Mutating a minibinder against beta-glucosidase

The starting design is a helical minibinder of 79 residues, modelled with its third and fourth helices lying against beta strands of a bird (Neognathae) beta-glucosidase. All structures and binding changes here come from a computer's assessment of predicted interfaces, not from measurement.

Target sequence: MENYTMEGRTYRYYGQEAPLYPFGYGLSYTTFQYRDLVLSPPALPVCANLSVSVVLENTGQRDGEEVVQLYLRWEQSSVPVPRWQLVAFRRVAVLAGRETKLSFQVVAEQRAIWAQDWHLEPGTFTLFVGGQQPGQQMRVPSEVLSARFTVTGAARPLRGC

Starting design: MKFTREEIQEIYIKAAKTGDYSALDDFTDDDLFTLMQQMGPDGILHKVAAFIAENMDASNAEIFEFFLDLYEEYKKENR

Predicted structure:
Amino acid sequence: MENYTMEGRTYRYYGQEAPLYPFGYGLSYTTFQYRDLVLSPPALPVCANLSVSVVLENTGQRDGEEVVQLYLRWEQSSVPVPRWQLVAFRRVAVLAGRETKLSFQVVAEQRAIWAQDWHLEPGTFTLFVGGQQPGQQMRVPSEVLSARFTVTGAARPLRGC
Amino acid sequence: MKFTREEIQEIYIKAAKTGDYSALDDFTDDDLFTLMQQMGPDGILHKVAAFIAENMDASNAEIFEFFLDLYEEYKKENR
């Protein structure tokens, strides 16, 4: 019974077009830059987790907050997969002119595919880190960095991890 | 993460019984993402990230309630 609030939600039911938020509301008032994206290890067995570190810098003159987003892309897959799959997000506040180092775990089950069961396959993946989905046109664009990693070994069921 | 995967489930289950998701406001973003991913589907989660970017002052309860709207739409389209 996880759906207790759907019928009371009014923002979905405003007119034919219901922009619930004014122009410019919720937008960042500063600019951000990503650098030093490191994947560890860059080659890992099918059941292993990936450690990700990146530096986020506020390059503007105002304090601000960024929604840091990680996306995974399969470079090969035995079955259809999304072009980009969101695997993490984090709201990060950074003072003007300052930077912070961020760490994430991308767990093995986030690479799982459905082919009669959930399982993991070896292959090449690309990890994207940024303030937006890769290739997305935004009114206020943000950088997206990428790095590749490989998954080694034989394909195996997820439940054996 | 502040909570284990089991603790995340327990907190969610209690919140769902009353319809009061304010208990999720104690979650880190990693905890909140973990809960939404556990419920699936993964293909709608980028829309939640976009919602947060447009609503930086939204509470975790508000974010999760937006996710539930997307989840219900997904279920209707994939019956």
């Amino acid at each position: 019974m996880e759906n207790y609030t759907m019928e009371g939600r009014t923002y979905r039911y405003y007119g034919q077009e219901a922009p619930l938020y004014p122009f410019g509301y919720g937008l960042s008032y500063t600019t951000f830059q990503y650098r030093d994206l490191v994947l560890s290890p860059p080659a890992l067995p099918v059941c292993a987790n990936l450690s990700v570190s990146v530096v986020l810098e506020n390059t503007g003159q105002r304090d601000g907050e960024e929604v840091v987003q990680l996306y995974l892309r399969w470079e090969q897959s035995s079955v259809p997969v999304p072009r980009w799959q969101l695997v993490a997000f984090r709201r990060v506040a950074v003072l003007a002119g300052r930077e912070t180092k961020l760490s994430f775990q991308v767990v093995a089950e986030q690479r799982a595919i459905w082919a009669q069961d959930w399982h993991l396959e070896p292959g090449t993946f690309t990890l994207f880190v940024g303030g937006q989905q890769p290739g997305q046109q935004m009114r206020v664009p943000s950088e997206v960095l990428s790095a590749r990693f490989t998954v080694t070994g034989a394909a195996r069921p997820l439940r054996g991890c | 993460m502040k909570f284990t995967r089991e603790e995340i489930q327990e907190i969610y289950i209690k919140a769902a019984k009353t319809g009061d998701y304010s208990a999720l406001d104690d979650f880190t973003d990693d905890d909140l993402f973990t809960l939404m991913q556990q419920m699936g589907p993964d293909g709608i989660l980028h829309k939640v990230a976009a919602f947060i970017a447009e609503n930086m002052d939204a509470s975790n309860a508000e974010i999760f309630e937006f996710f539930l709207d997307l989840y219900e739409e997904y279920k209707k389209e994939n019956r």

Binder F33 rests on target L86, V87, A88 and F89, and binder I52 on target V67, F89 and R91. Binder R5, D29 and D30 form salt bridges with target E109, R91 and R90, respectively. Each design is compared with the parent sequence, the best one so far. Mutated positions always belong to the binder.

Problem: Do Q to M at position 37 and M to A at position 56 make a better predicted binder?

Solution: No, a far worse one. In helix 3, M37 still touches target Q110 but lacks glutamine's hydrogen bond to it. In the loop, the small A56 gives up methionine's packing on target E65 and V67. The binder shifts, and its A58 loses a backbone hydrogen bond to target R91. Either mutation could be responsible.

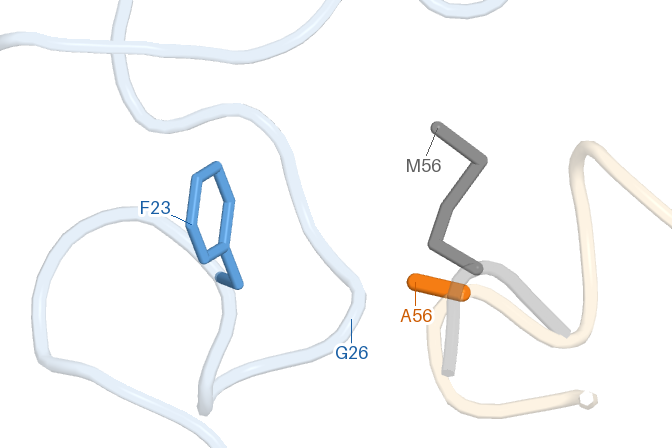
M to A at position 56 near target F23 and G26, with the old side chain gray, the new one orange and target residues blue. The close-ups each come from a single predicted structure, whose polar contacts are dashed; the text goes by what most predictions agree on, which may be fewer bonds.

Problem: Explain whether F to P at position 51 with L to R at position 68 gains or loses predicted affinity.

Solution: It loses a great deal. Neither original residue holds a steady target contact, yet the design cannot be placed reliably. Proline may break helix 4, and arginine may disturb the packing of helix 5, so the damage could lie in the binder's own fold.

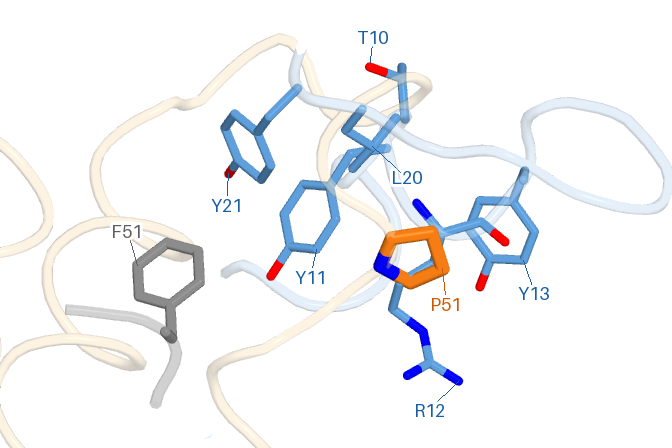
F to P at position 51, overlaid on the parent pose near target Y11, R12 and Y13.

Problem: Claim: D to A at position 69 gives a better predicted binder. Agree or disagree?

Solution: Agree, and this becomes the parent sequence. In helix 5, D69 packs on target M6, forms a salt bridge with target R9 and hydrogen bonds to target Y11. A69 keeps none of this, and the pose changes. The contacts do not explain the gain, though releasing them might let the main interface settle better.

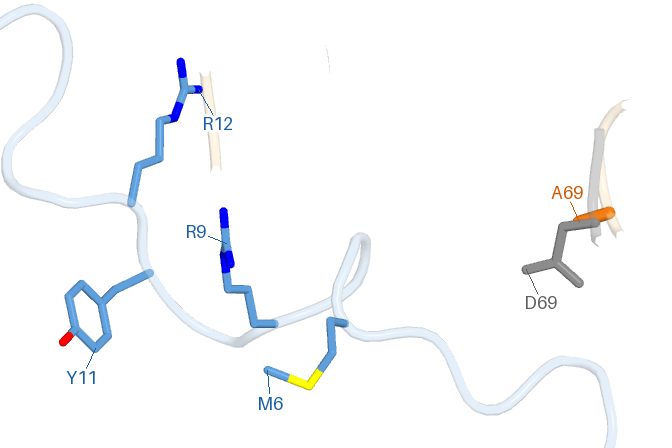
D to A at position 69 beside target M6, R9 and Y11.

Problem: Is I to Q at position 63 likely to hurt the modelled interaction?

Solution: Yes, badly. I63 in helix 5 only grazes target R91, but with glutamine no dependable pose emerges. The hydrophobic isoleucine may be needed to support the binder's core.

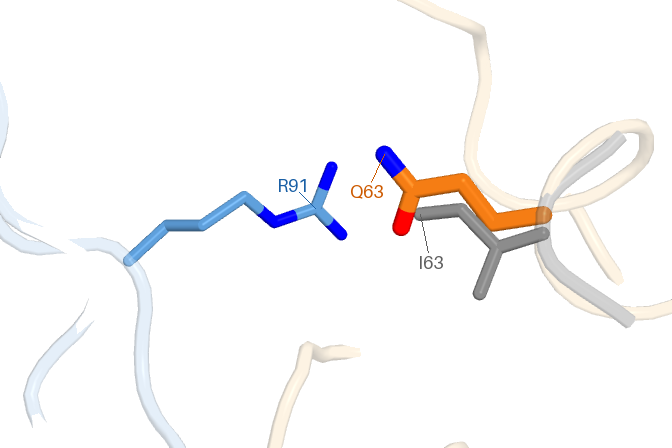
I to Q at position 63, overlaid on the parent pose near target R91.

Problem: What is the expected affinity change for F to N at position 33 with I to V at position 52?

Solution: A large decrease. N33 touches target F89 and hydrogen bonds to its backbone, but abandons target L86, V87 and A88. V52 keeps isoleucine's partners, while binder H46 leaves target Y71. Losing the broad aromatic surface is the likelier cause, although the mutations are not separated.

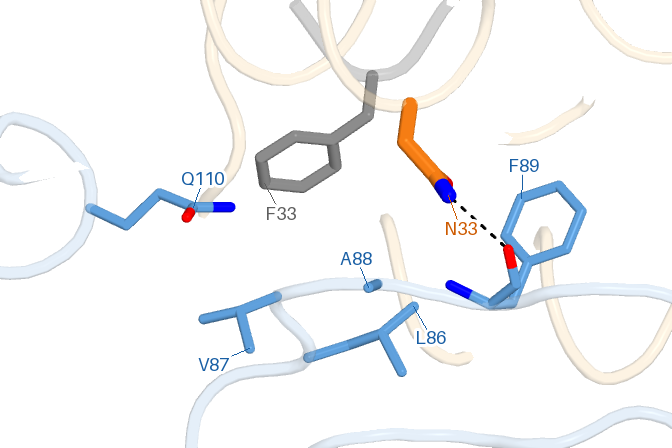
F to N at position 33 beside target L86, V87, A88 and F89.

Problem: Would F to L at position 33 with A to Y at position 58 make a stronger or weaker predicted binder?

Solution: Much weaker, it seems. Leucine remains hydrophobic but no longer reaches target L86. Y58 merely brushes target R91, where alanine makes a backbone hydrogen bond. As the binder moves, its M56 gains packing, but its D30, M36 and Q37 lose contacts. A smaller anchor or a bulkier loop could each unseat it.

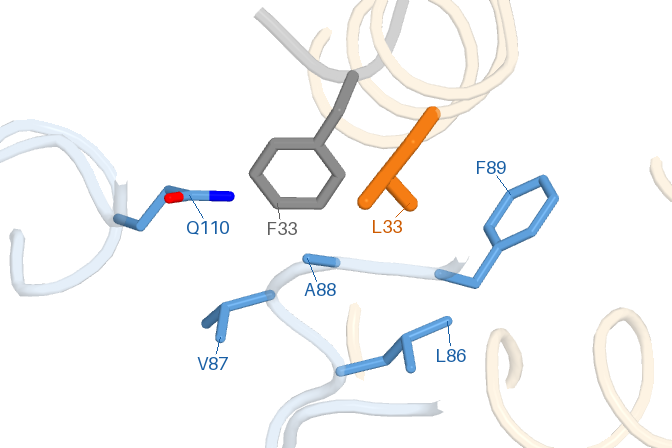
F to L at position 33 beside target L86, V87, A88 and F89.

Problem: Do A to V at position 49 and A to Q at position 53 make a better predicted binder?

Solution: Yes, and both enter the parent sequence. In helix 4, V49 keeps alanine's contact with target Q69 and adds target F89. Q53 packs on target V67, which alanine hardly reaches, and hydrogen bonds to the backbone of target G131. Together the larger side chains appear to fill spare room, outweighing packing lost by binder M36, H46 and I52.

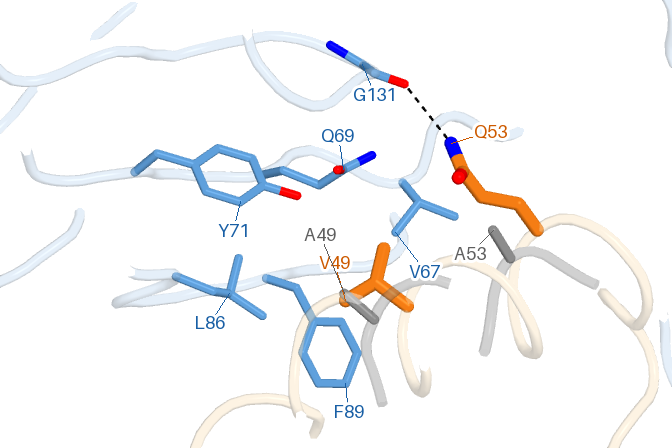
A to V at position 49 and A to Q at position 53 among target V67, Q69, F89 and G131.

Problem: Explain whether D to N at position 30 with K to H at position 47 gains or loses predicted affinity.

Solution: Neither; it is about conserved, and the parent stays. Neutral N30 drops the salt bridge to target R90, while H47 skims target R12, where lysine has no lasting contact. Binder V49 gains target L86, and binder Q37 loses its hydrogen bond to target Q110. The salt bridge may be dispensable, or its loss offset.

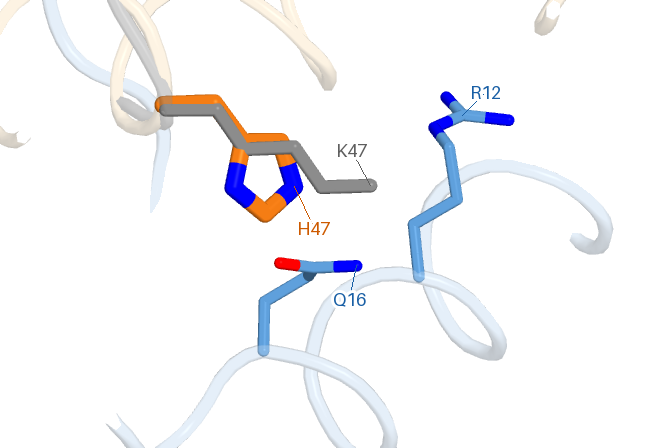
K to H at position 47 near target R12 and Q16.

Problem: Claim: V to T at position 49 with E to I at position 54 gives a better predicted binder. Agree or disagree?

Solution: Disagree; it is far worse. T49 keeps valine's partners, adds target L86 and hydrogen bonds to target Q69. Position 54 goes from no steady contact to grazing target L27, and binder R5 loses its salt bridge. The added contacts do not account for the decline. Burying a hydroxyl or exposing isoleucine might.

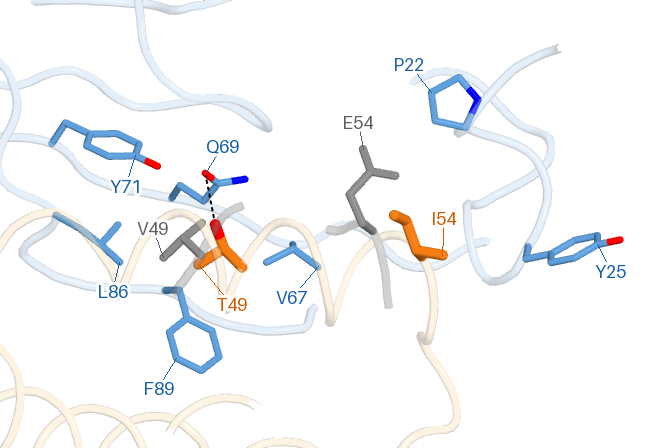
V to T at position 49 and E to I at position 54, with target Y25, Q69, L86 and F89.

Problem: Is E to K at position 54 likely to hurt the modelled interaction?

Solution: No, it probably stays the same, and E54 is kept. The pose moves, but neither side chain holds on to the target, which likely explains why reversing the charge matters so little.

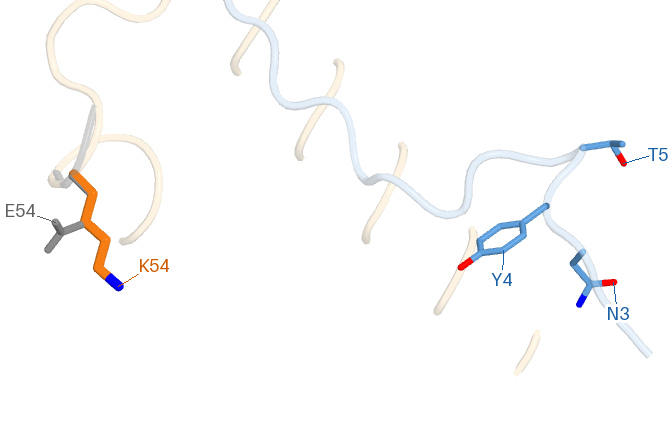
E to K at position 54 near target N3, Y4 and T5.

Problem: What is the expected affinity change for Q to D at position 53?

Solution: A large decrease. Aspartate scarcely touches target V67 and loses the hydrogen bond to target G131, although binder A58 regains its backbone bond to target R91. Aspartate is probably too short, and its charge is a poor match for a valine.

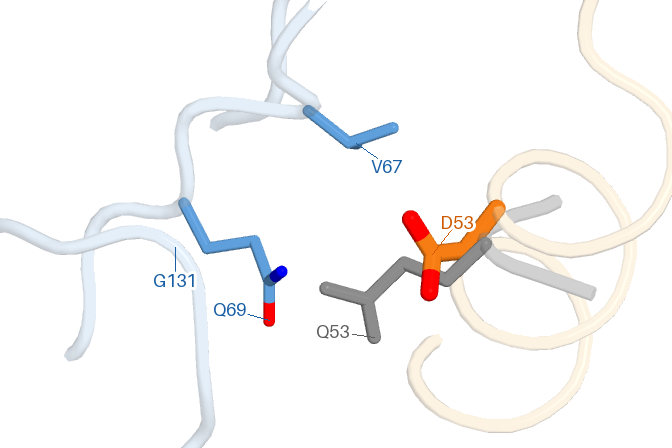
Q to D at position 53 beside target V67, Q69 and G131.

Problem: Would I to D at position 52 with N to W at position 60 make a stronger or weaker predicted binder?

Solution: Far weaker, it seems, with no trustworthy pose. In the parent, I52 packs on target F89 and R91, and N60 hydrogen bonds to that arginine. Either a charge against the phenylalanine or a bulky ring beside the arginine could spoil the fit.

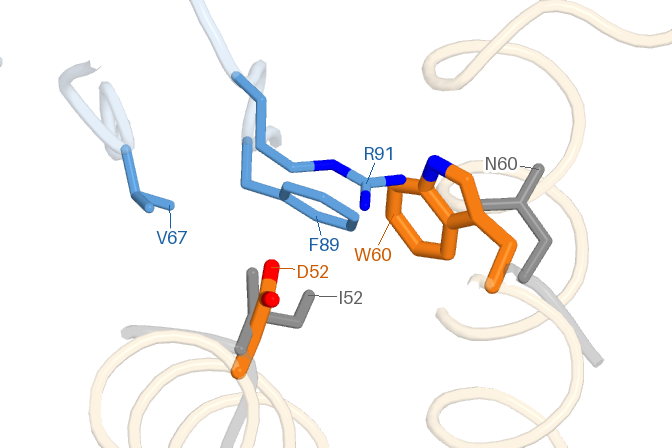
I to D at position 52 and N to W at position 60, overlaid on the parent pose by target V67, F89 and R91.

Problem: Do Q to W at position 37 and D to Q at position 42 make a better predicted binder?

Solution: Yes, and both join the parent sequence. Tryptophan trades glutamine's hydrogen bond to target Q110 for one to target E109, and spreads across target Q85, V87 and Q110. Position 42 goes from slight contact with target Q85 to a backbone hydrogen bond. A broad ring with an NH donor plausibly suits this partly polar patch, but either mutation may contribute.

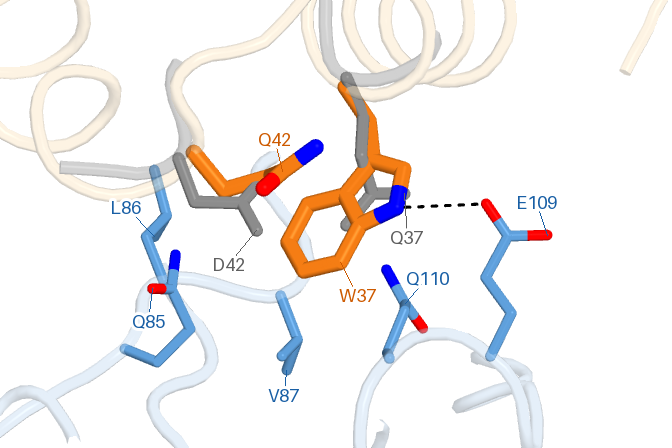
Q to W at position 37 and D to Q at position 42 beside target Q85, V87, E109 and Q110.

Problem: Explain whether R to F at position 5 with D to E at position 30 gains or loses predicted affinity.

Solution: Neither, so the parent stands. The salt bridges to target E109 and R90 both disappear, and the new residues make no steady contact. Binder Q38 picks up a hydrogen bond to target E109, perhaps compensating. Exposed salt bridges often add little because water competes for the charges.

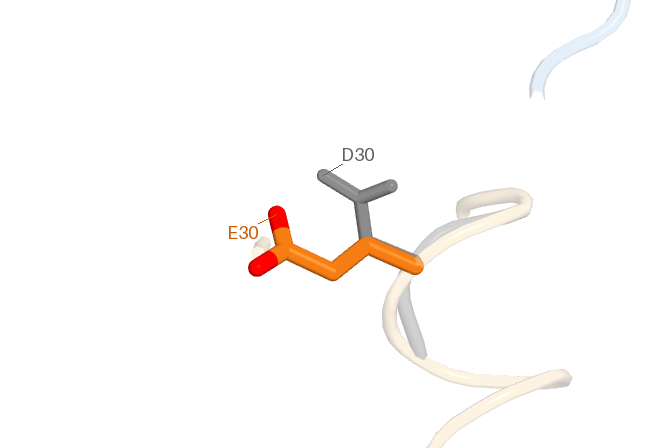
D to E at position 30, with no target residue close enough to draw.

Problem: Claim: D to Q at position 30 with M to N at position 56 gives a better predicted binder. Agree or disagree?

Solution: Disagree; it is about equal and is not kept. Q30 loses the bridge to target R90, and N56 loses the packing on target E65 and V67. Neither contact seems essential in this parent.

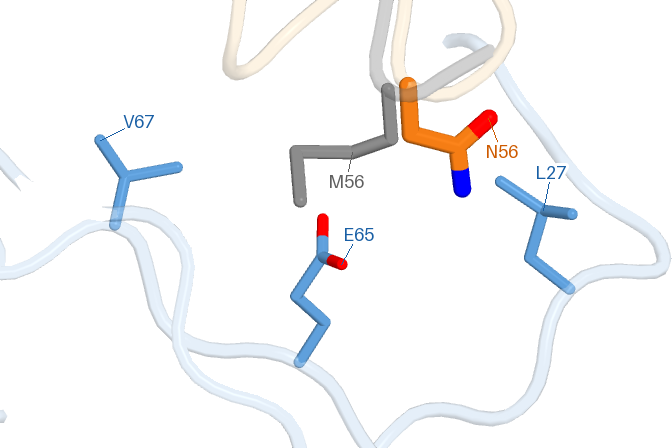
M to N at position 56 near target L27, E65 and V67.

Problem: Are V to S at position 49 and I to K at position 63 likely to hurt the modelled interaction?

Solution: Yes, severely, and no convincing pose remains. Serine is a small, polar substitute for a valine packed on target Q69, L86 and F89. Lysine replaces an isoleucine that only skims target R91, but since glutamine alone is so damaging there, position 63 could explain the result by itself.

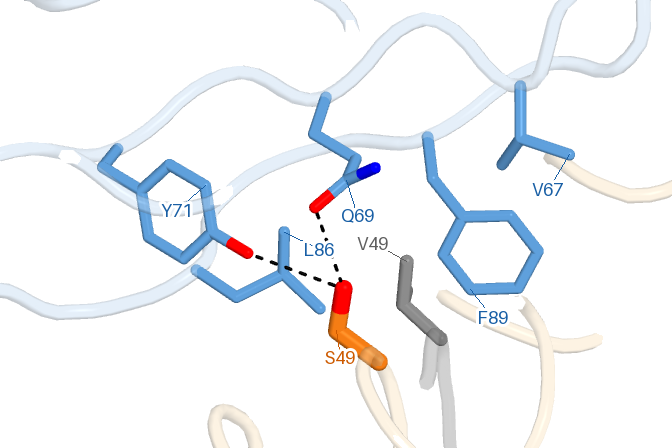
V to S at position 49 among target Q69, L86 and F89.

Problem: What is the expected affinity change for F to N at position 33 with V to H at position 49?

Solution: A large decrease. N33 hydrogen bonds to the backbone of target V87 and packs on target A88 and F89. H49 packs on and hydrogen bonds to target Q69. Both let go of target L86, H49 also leaves target F89, and binder Q42 loses its backbone bond. The new polar contacts apparently cannot repay the lost hydrophobic cover.

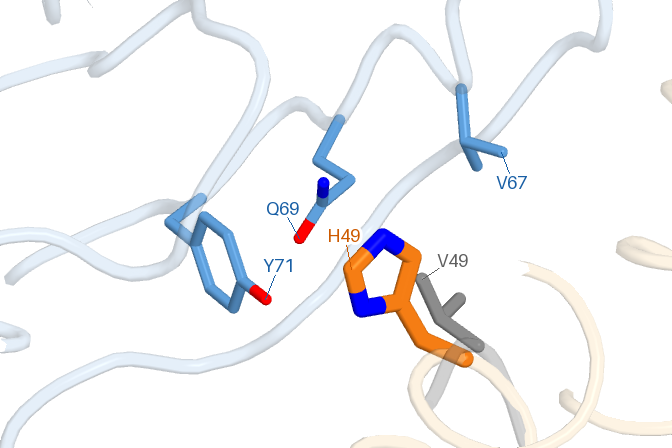
V to H at position 49 near target V67, Q69 and Y71.

Problem: Would Q to N at position 53 make a stronger or weaker predicted binder?

Solution: Weaker, it seems, though less drastically than with aspartate. Asparagine still packs on target V67 but misses the backbone of target G131, and binder W37 slips off target V87. The amide is the same but one carbon closer to the helix, so reach probably matters.

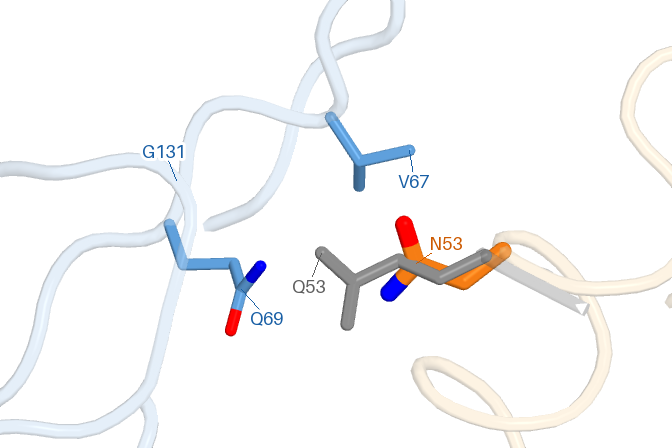
Q to N at position 53 beside target V67, Q69 and G131.

The best design carries Q to W at position 37, D to Q at 42, A to V at 49, A to Q at 53 and D to A at 69. It has a confidently modelled interface and is predicted to bind far better than the start.

Final sequence: MKFTREEIQEIYIKAAKTGDYSALDDFTDDDLFTLMWQMGPQGILHKVVAFIQENMDASNAEIFEFFLALYEEYKKENR

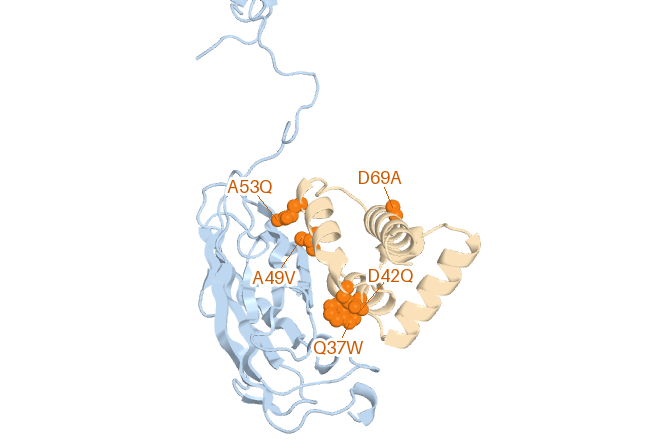
The final complex, with the target pale blue, the binder pale orange and the mutated side chains as orange spheres.

The predictions favor hydrophobic cover over the target strand from L86 to F89, supplied by an aromatic F33 and aliphatic V49 and I52. Around it they favor a long, neutral Q53 reaching target G131, and W37 with Q42 by target Q85, E109 and Q110. Binder D29 and N60 hold target R91 in the final model, though neither is tested alone. Position 69 does better as alanine than aspartate, while the salt bridges from positions 5 and 30 and the sign of the charge at 54 seem to matter little. The predictions argue against shortening position 53 or making 63 polar and, from paired mutations only, against polar residues at 33, 49 and 52 or proline within helix 4.